# Mutating a nanobody against a GNAT family N-acetyltransferase

A phenylalanine in a loop, with acidic residues close by in the sequence, is the landmark of this site on a GNAT family N-acetyltransferase from Alphaproteobacteria. The binder is a nanobody (VHH). Nothing here has been assayed: every structure and every effect on binding is a model's prediction.

Target: MTPSSDDTTNQGASNQADGNADTGREVSDAYIQPAGRLDAPVIAALQNDVFPAEPWSESDVASLIQGPGAIAFLANGRDFGEVMPLGFVLARVAADEAEILTLGVLEDVRRKGLGRRLVESVADKARAQGAQRLHLEVAARNTAARDLYANRQFTEVGRRQNYYDDHGDGPDDAILLSRDLR

Starting nanobody: QVQLVETGGGLVQAGGSLRLSCAASGSTSRVVQMGWFRQAPGKEREFVATIRLRSGLPYYADSVKGRFTISRDNGKNMVYLQMHSLKPEDTAIYYCAAFALVSDGSGDVTEYWGQGTQVTVSS

Predicted complex (target, then binder):
Amino acid sequence: MTPSSDDTTNQGASNQADGNADTGREVSDAYIQPAGRLDAPVIAALQNDVFPAEPWSESDVASLIQGPGAIAFLANGRDFGEVMPLGFVLARVAADEAEILTLGVLEDVRRKGLGRRLVESVADKARAQGAQRLHLEVAARNTAARDLYANRQFTEVGRRQNYYDDHGDGPDDAILLSRDLR
Amino acid sequence: QVQLVETGGGLVQAGGSLRLSCAASGSTSRVVQMGWFRQAPGKEREFVATIRLRSGLPYYADSVKGRFTISRDNGKNMVYLQMHSLKPEDTAIYYCAAFALVSDGSGDVTEYWGQGTQVTVSS
């Protein structure tokens, strides 16, 4: 399933992406790996952890991963001495355009650079698949995600006023961001 | 400010089953993960299982995979450890733990621990 344009969920918070600042749990062994259809249950669980107001079903994630031009990655690392998934990204390439559909890092391991690494992995894969630009939408109030993307060469190219539902803070704008991959 | 109370420990024969419960109270809104750790006499405390409270995503130590199941009931602030096919080497004090986000946005967690419940598996 594509990311919903249906405003029953918090689509503007598609990213609780991580910056490089804080001391949380150790992620020194973390690595980014391609994800496939069999990872859909894990990706759905991560989506539901990071964006609890915007749950996705396993079948919808599986459909997105199997779709044409799909790109998916997991960030895996160590917690309590065990290897576990810590973050994810889903994206799609169509012709010369790519779009990040969702990107998330577990809240207790954010600010360790995982969000940055996931974005760069998508950018590299999308470029290799012929994409010349990488797009996404983010809520105007999601300043952490906007800062991540500004630091990854994204610039604002559009804005939709009052696009996202009022979840107690009033309506929120959708900011369309774009990055040149060439 | 999180208090954890374990129940359900006891004596059981090898091959048997036992269910541990952990009740969390206090300032629980920032708890993102809860789990079970165990400590046998003379050994270091070791990881058994955790669960992400928002998603229900579980993680298990290799030694308990397929035999133990962790679950949660967020409405009651409860986490459970269902143990099957118990072995004498599962004998330990089992501690409930909760990991709560520090309010500064750092991603750091504060660890909270219960007092433990004894599980003894006899041959």

Numbering runs sequentially along each chain, with no antibody scheme. Initially, the nanobody's F37, F47, T50 and F99 gather around that phenylalanine, target F80. CDR2 lies against the target helix carrying A45 and D49, with binder R52 forming salt bridges to target D49 and D108. Each candidate is built from and compared with the parent, meaning the best design so far.

## Candidate 1: S55E and G107A

Pairing S55E in CDR2 with G107A in CDR3 is predicted to weaken binding sharply, and no reliable pose emerges. In the parent, S55 rests against target A45 and hydrogen-bonds to target D49, while G107 only grazes target E107 and D108. A glutamate beside D49 could be repelled, but either mutation may be responsible.

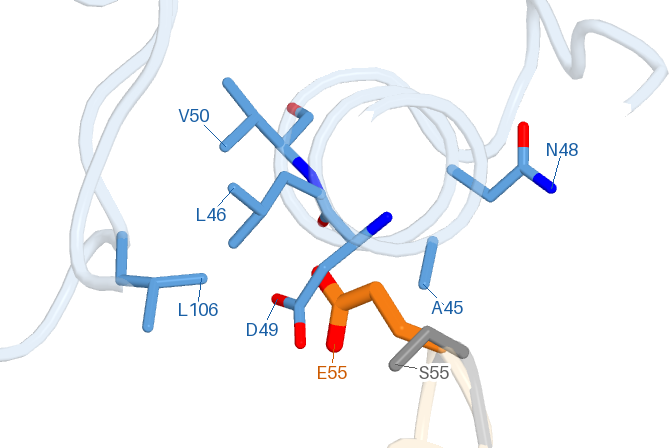
S55E laid onto the parent's pose near target A45 and D49, with the old side chain gray, the new one orange and target residues blue. Each close-up shows one of several predicted models, with close polar atoms joined by dashes; the text counts only contacts that most of the models share.

## Candidate 2: G107L

With G107L alone, the nanobody is far less likely to bind, by the model, which cannot place it with confidence. The glycine's faint contacts do little to explain this. Perhaps CDR3 needs its backbone flexibility, or has no room for leucine.

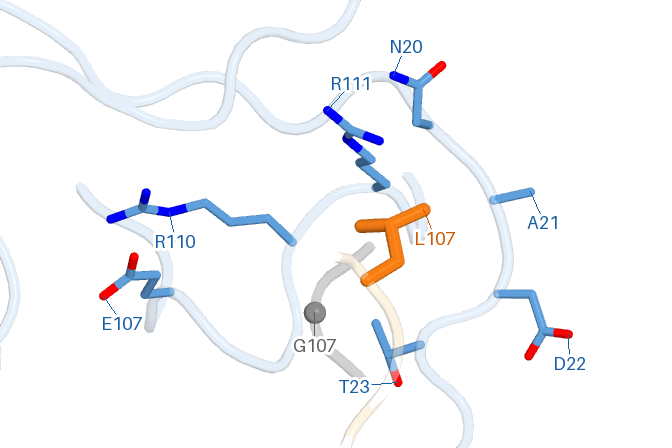
G107L with target E107, R110 and R111.

## Candidate 3: T50W and S106H

The predicted effect of T50W in CDR2 plus S106H in CDR3 is strongly negative. T50 sits against target F80, and S106 brushes target R110 and R111. Tryptophan might crowd the F80 ring, though with two mutations and no trustworthy pose, that is a guess.

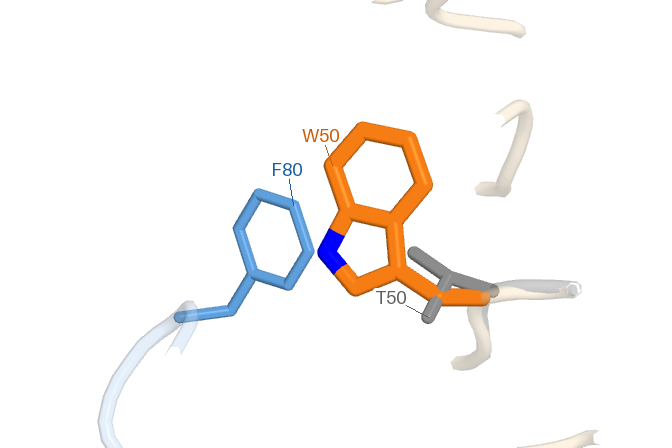
T50W superimposed on the parent's pose beside target F80.

## Candidate 4: R52G

R52G, in CDR2, is predicted to diminish binding greatly, leaving the pose unresolved. The arginine lies against target L106 and pairs with target D49 and D108, despite the like charge of target R25 nearby. Glycine offers neither reach nor charge, so this binding mode presumably loses an anchor.

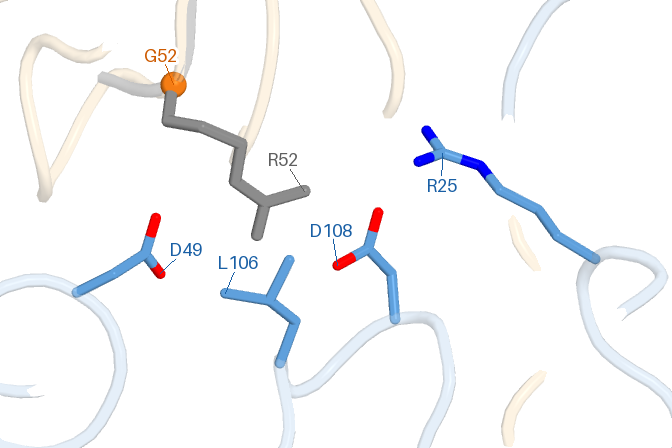
R52G laid onto the parent's pose among target R25, D49, L106 and D108.

## Candidate 5: T50I and V109L

Combining T50I with V109L in CDR3 makes binding much less likely, by the model, and again yields no dependable pose. Isoleucine swaps a hydroxyl for a larger, greasy group next to target F80, while V109 has only glancing contact with target R25 and D108. These contacts don't account for so large a drop from such modest mutations.

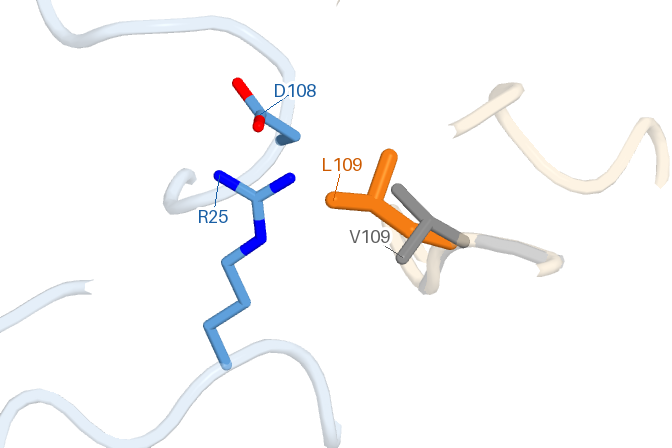
V109L overlaid on the parent's pose near target R25 and D108.

## Candidate 6: F99K and S106D

F99K and S106D, both in CDR3, are together predicted to boost binding. F99 simply leans on target F80. K99 keeps that contact and adds salt bridges to target D79 and D108, a sensible fit for a hydrocarbon chain with a positive tip. D106 now rests against target R111, where a negative charge is plausibly welcome.

The pose also shifts. Binder T50 moves from target F80 to M84, F47 leaves F80, R54 reaches target P52, L57 reaches target L46, and R52 gets clear of target R25. The credit can't be divided, and both mutations enter the new parent.

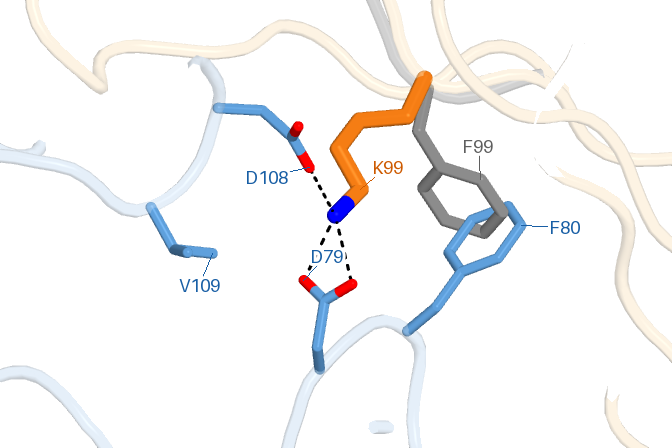
F99K with target D79, F80 and D108, the old binder laid onto the new pose.

## Candidate 7: K99E

Reversing the new charge with K99E leaves predicted binding about the same, but in a different pose. Lysine's contacts with target D79, F80 and D108 give way to glutamate hydrogen bonds with the backbone of target G36, R37 and L38, close to the like-charged D39. The tie therefore doesn't show that an acid suits the original spot. The parent keeps K99.

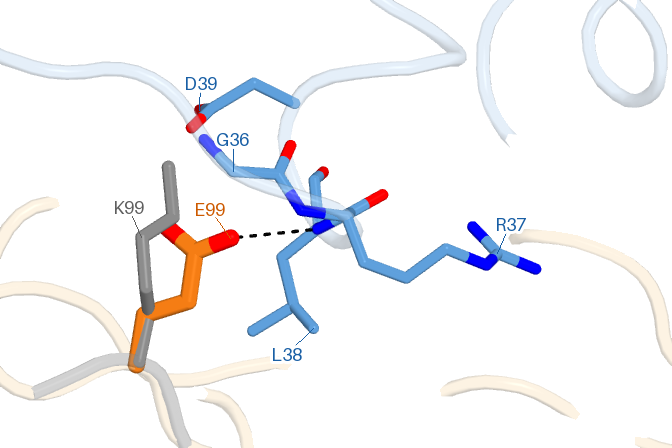
K99E with target G36, R37, L38 and D39, the old binder overlaid on the new pose.

## Candidate 8: L57F and Y59W

The CDR2 pair L57F and Y59W is predicted to strengthen binding. Where L57 touches target A45 and L46, F57 covers V42 and A45. W59 keeps tyrosine's hydrogen bond to the target V83 backbone and its packing on M84 and P85, though it no longer packs against E82 or V83. Binder R54 also gains a salt bridge to target D49. Broader rings probably suit this nonpolar stretch of helix and strand, but neither is tested alone. Both are carried forward.

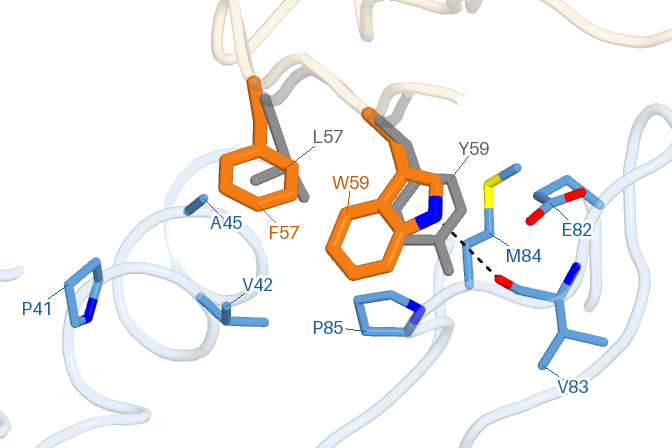
L57F and Y59W with target V42, A45, V83, M84 and P85.

## Candidate 9: R52E

For R52E, the predicted effect is roughly neutral. The salt bridges to target D49 and D108 and the contact with L106 disappear, and the nanobody docks differently, with E52 hydrogen-bonding to target Y31 and Q33. Arginine thus seems important to the parent's pose, while glutamate finds a comparable alternative. R52 stays.

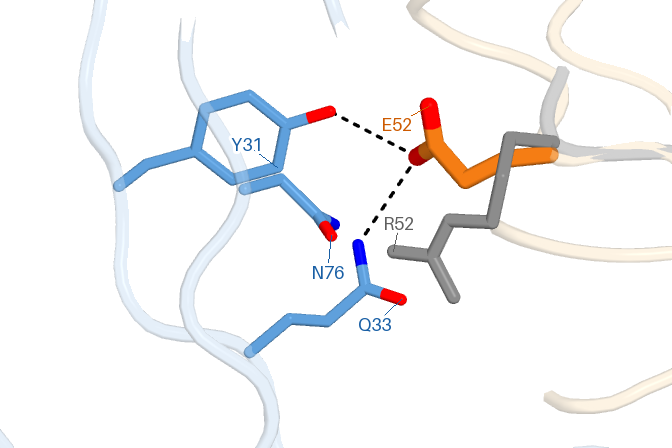
R52E near target Y31 and Q33, with the old binder placed on the new pose.

## Candidate 10: R54V

R54V, in CDR2, is predicted to weaken binding. The arginine forms salt bridges with target D49 and E107, hydrogen-bonds to the D49 backbone and lies against P52. Short, uncharged valine merely skims target N48, D49 and P52, which likely explains the loss. Binder S55 regains its hydrogen bond to D49, but binder D106 loses its backbone hydrogen bond to target R111.

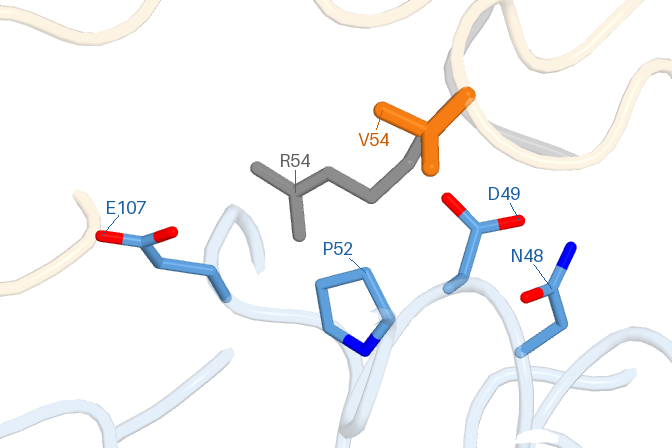
R54V with target N48, D49, P52 and E107.

## Candidate 11: S55F and G107E

A nanobody carrying S55F and G107E is far less likely to bind, by the model. F55 settles against target A45 and N48, making more contact than the serine does, while the new glutamate only grazes target D108 and R111. However, binder R54 loses its salt bridge to target D49, and binder D106 its backbone bond to target R111. The ring may disturb CDR2, or CDR3 may miss its glycine, as G107L suggests.

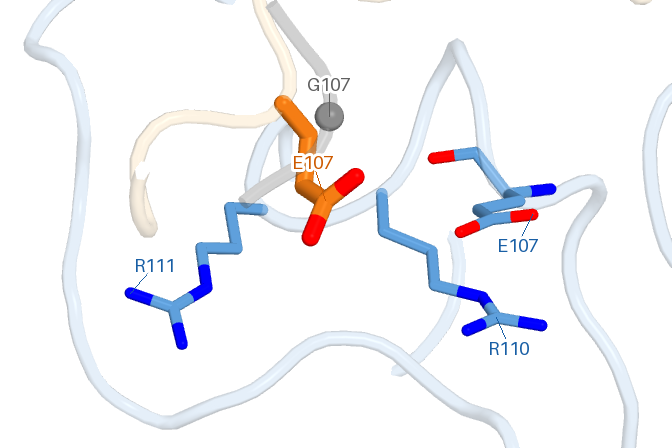
G107E near target E107, R110 and R111.

## Candidate 12: R52N and K99W

Making R52N and K99W together is predicted to diminish binding severely, with no convincing pose. Both positive side chains that pair with target D108 are gone, along with their links to target D49 and D79. Neutral replacements presumably cannot hold this acidic patch, and unlike the glutamate candidates, this one finds no clear alternative.

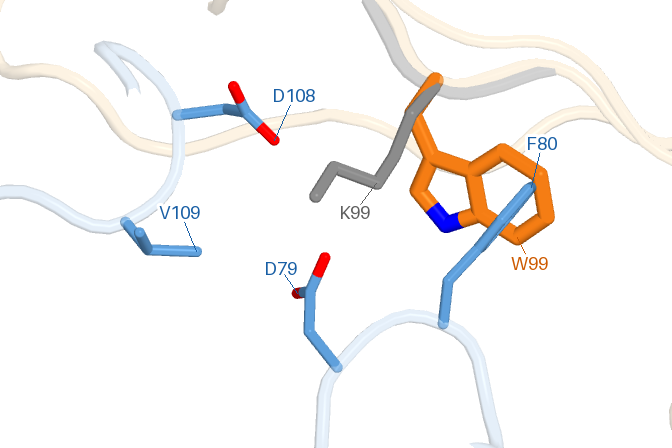
K99W laid onto the parent's pose beside target D79, F80 and D108.

## Candidate 13: T50Y

T50Y on its own has a strongly negative predicted effect. Tyrosine touches target M84 just as threonine does, but other contacts lapse: binder R54 with target P52, binder A97 with target F80, and the W59 hydrogen bond to the target V83 backbone. The ring may wedge the surfaces apart. A need for a small residue here would also fit the candidates containing T50W and T50I.

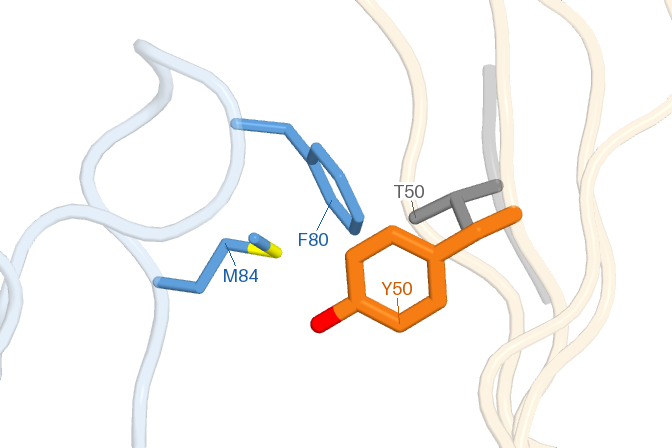
T50Y with target F80 and M84.

## Candidate 14: Q33R

With Q33R in CDR1, the nanobody is more likely to bind, by the model. Glutamine already lies against target F80, and arginine preserves that contact while adding a salt bridge to target D79, the probable source of the gain. Elsewhere, binder S55 hydrogen-bonds to target D49 as R54 loses its salt bridge there, F57 trades target V42 for L46, and binder E111 leaves F80. This becomes the parent.

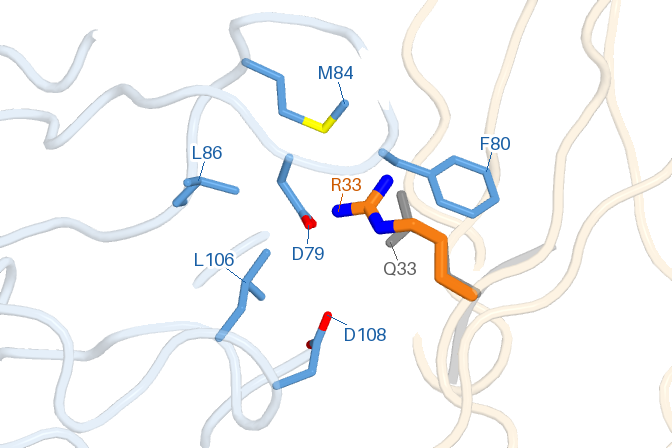
Q33R with target D79, F80 and D108.

## Candidate 15: R33M and D106N

R33M combined with D106N is predicted to weaken binding markedly. Methionine still touches target F80 but cannot pair with D79, and N106 lies closer against target R111 but lacks aspartate's charge. Binder R52 also packs less against target D49, F57 slips back from target L46 to V42, and binder E111 returns to F80. Losing the D79 salt bridge fits the Q33R result, although D106N may contribute.

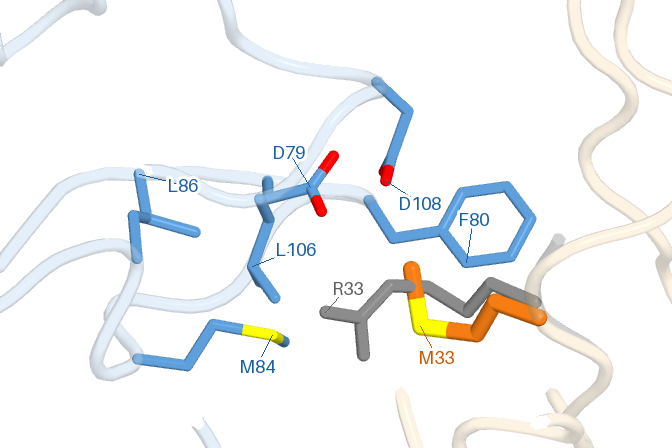
R33M with target D79, F80 and D108.

## What this target wants from a binder

The best design is candidate 14, which carries Q33R, L57F, Y59W, F99K and S106D. It is predicted to bind far better than the starting nanobody, with a confidently modelled interface.

Final nanobody: QVQLVETGGGLVQAGGSLRLSCAASGSTSRVVRMGWFRQAPGKEREFVATIRLRSGFPWYADSVKGRFTISRDNGKNMVYLQMHSLKPEDTAIYYCAAKALVSDGDGDVTEYWGQGTQVTVSS

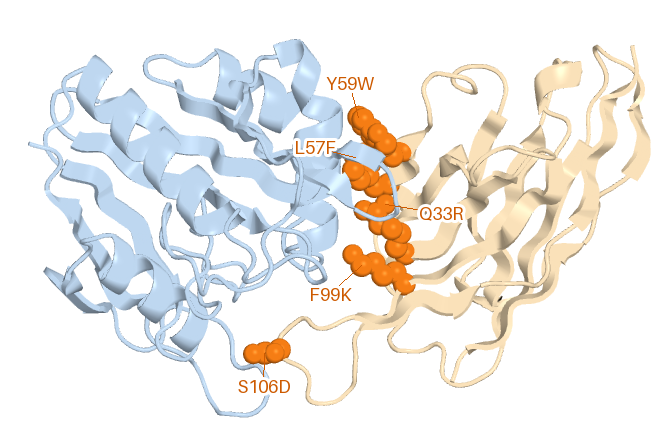
The final complex, with the target pale blue, the binder pale orange and side chains that differ from the start as orange spheres.

The predictions favor long, positive side chains facing the target's acids. Binder R33 pairs with D79, K99 with D79 and D108, R52 with D49 and D108, and R54 with E107. R33 and K99 also lie against target F80, alongside binder F37, T50 and A97, so each serves the ring and its acidic neighbor at once.

They also favor aromatics at binder positions 57 and 59, tested as a pair, covering target A45 and L46 and target M84 and P85, respectively. Small residues look safest at binder positions 50 and 107, and more tentatively at 55. The value of binder D106 is never isolated.

The mutations to avoid, by these predictions, are those that add bulk at the small positions or neutralize the positive side chains. Glutamate at binder position 52 or 99 brings no predicted gain and moves the nanobody into another pose.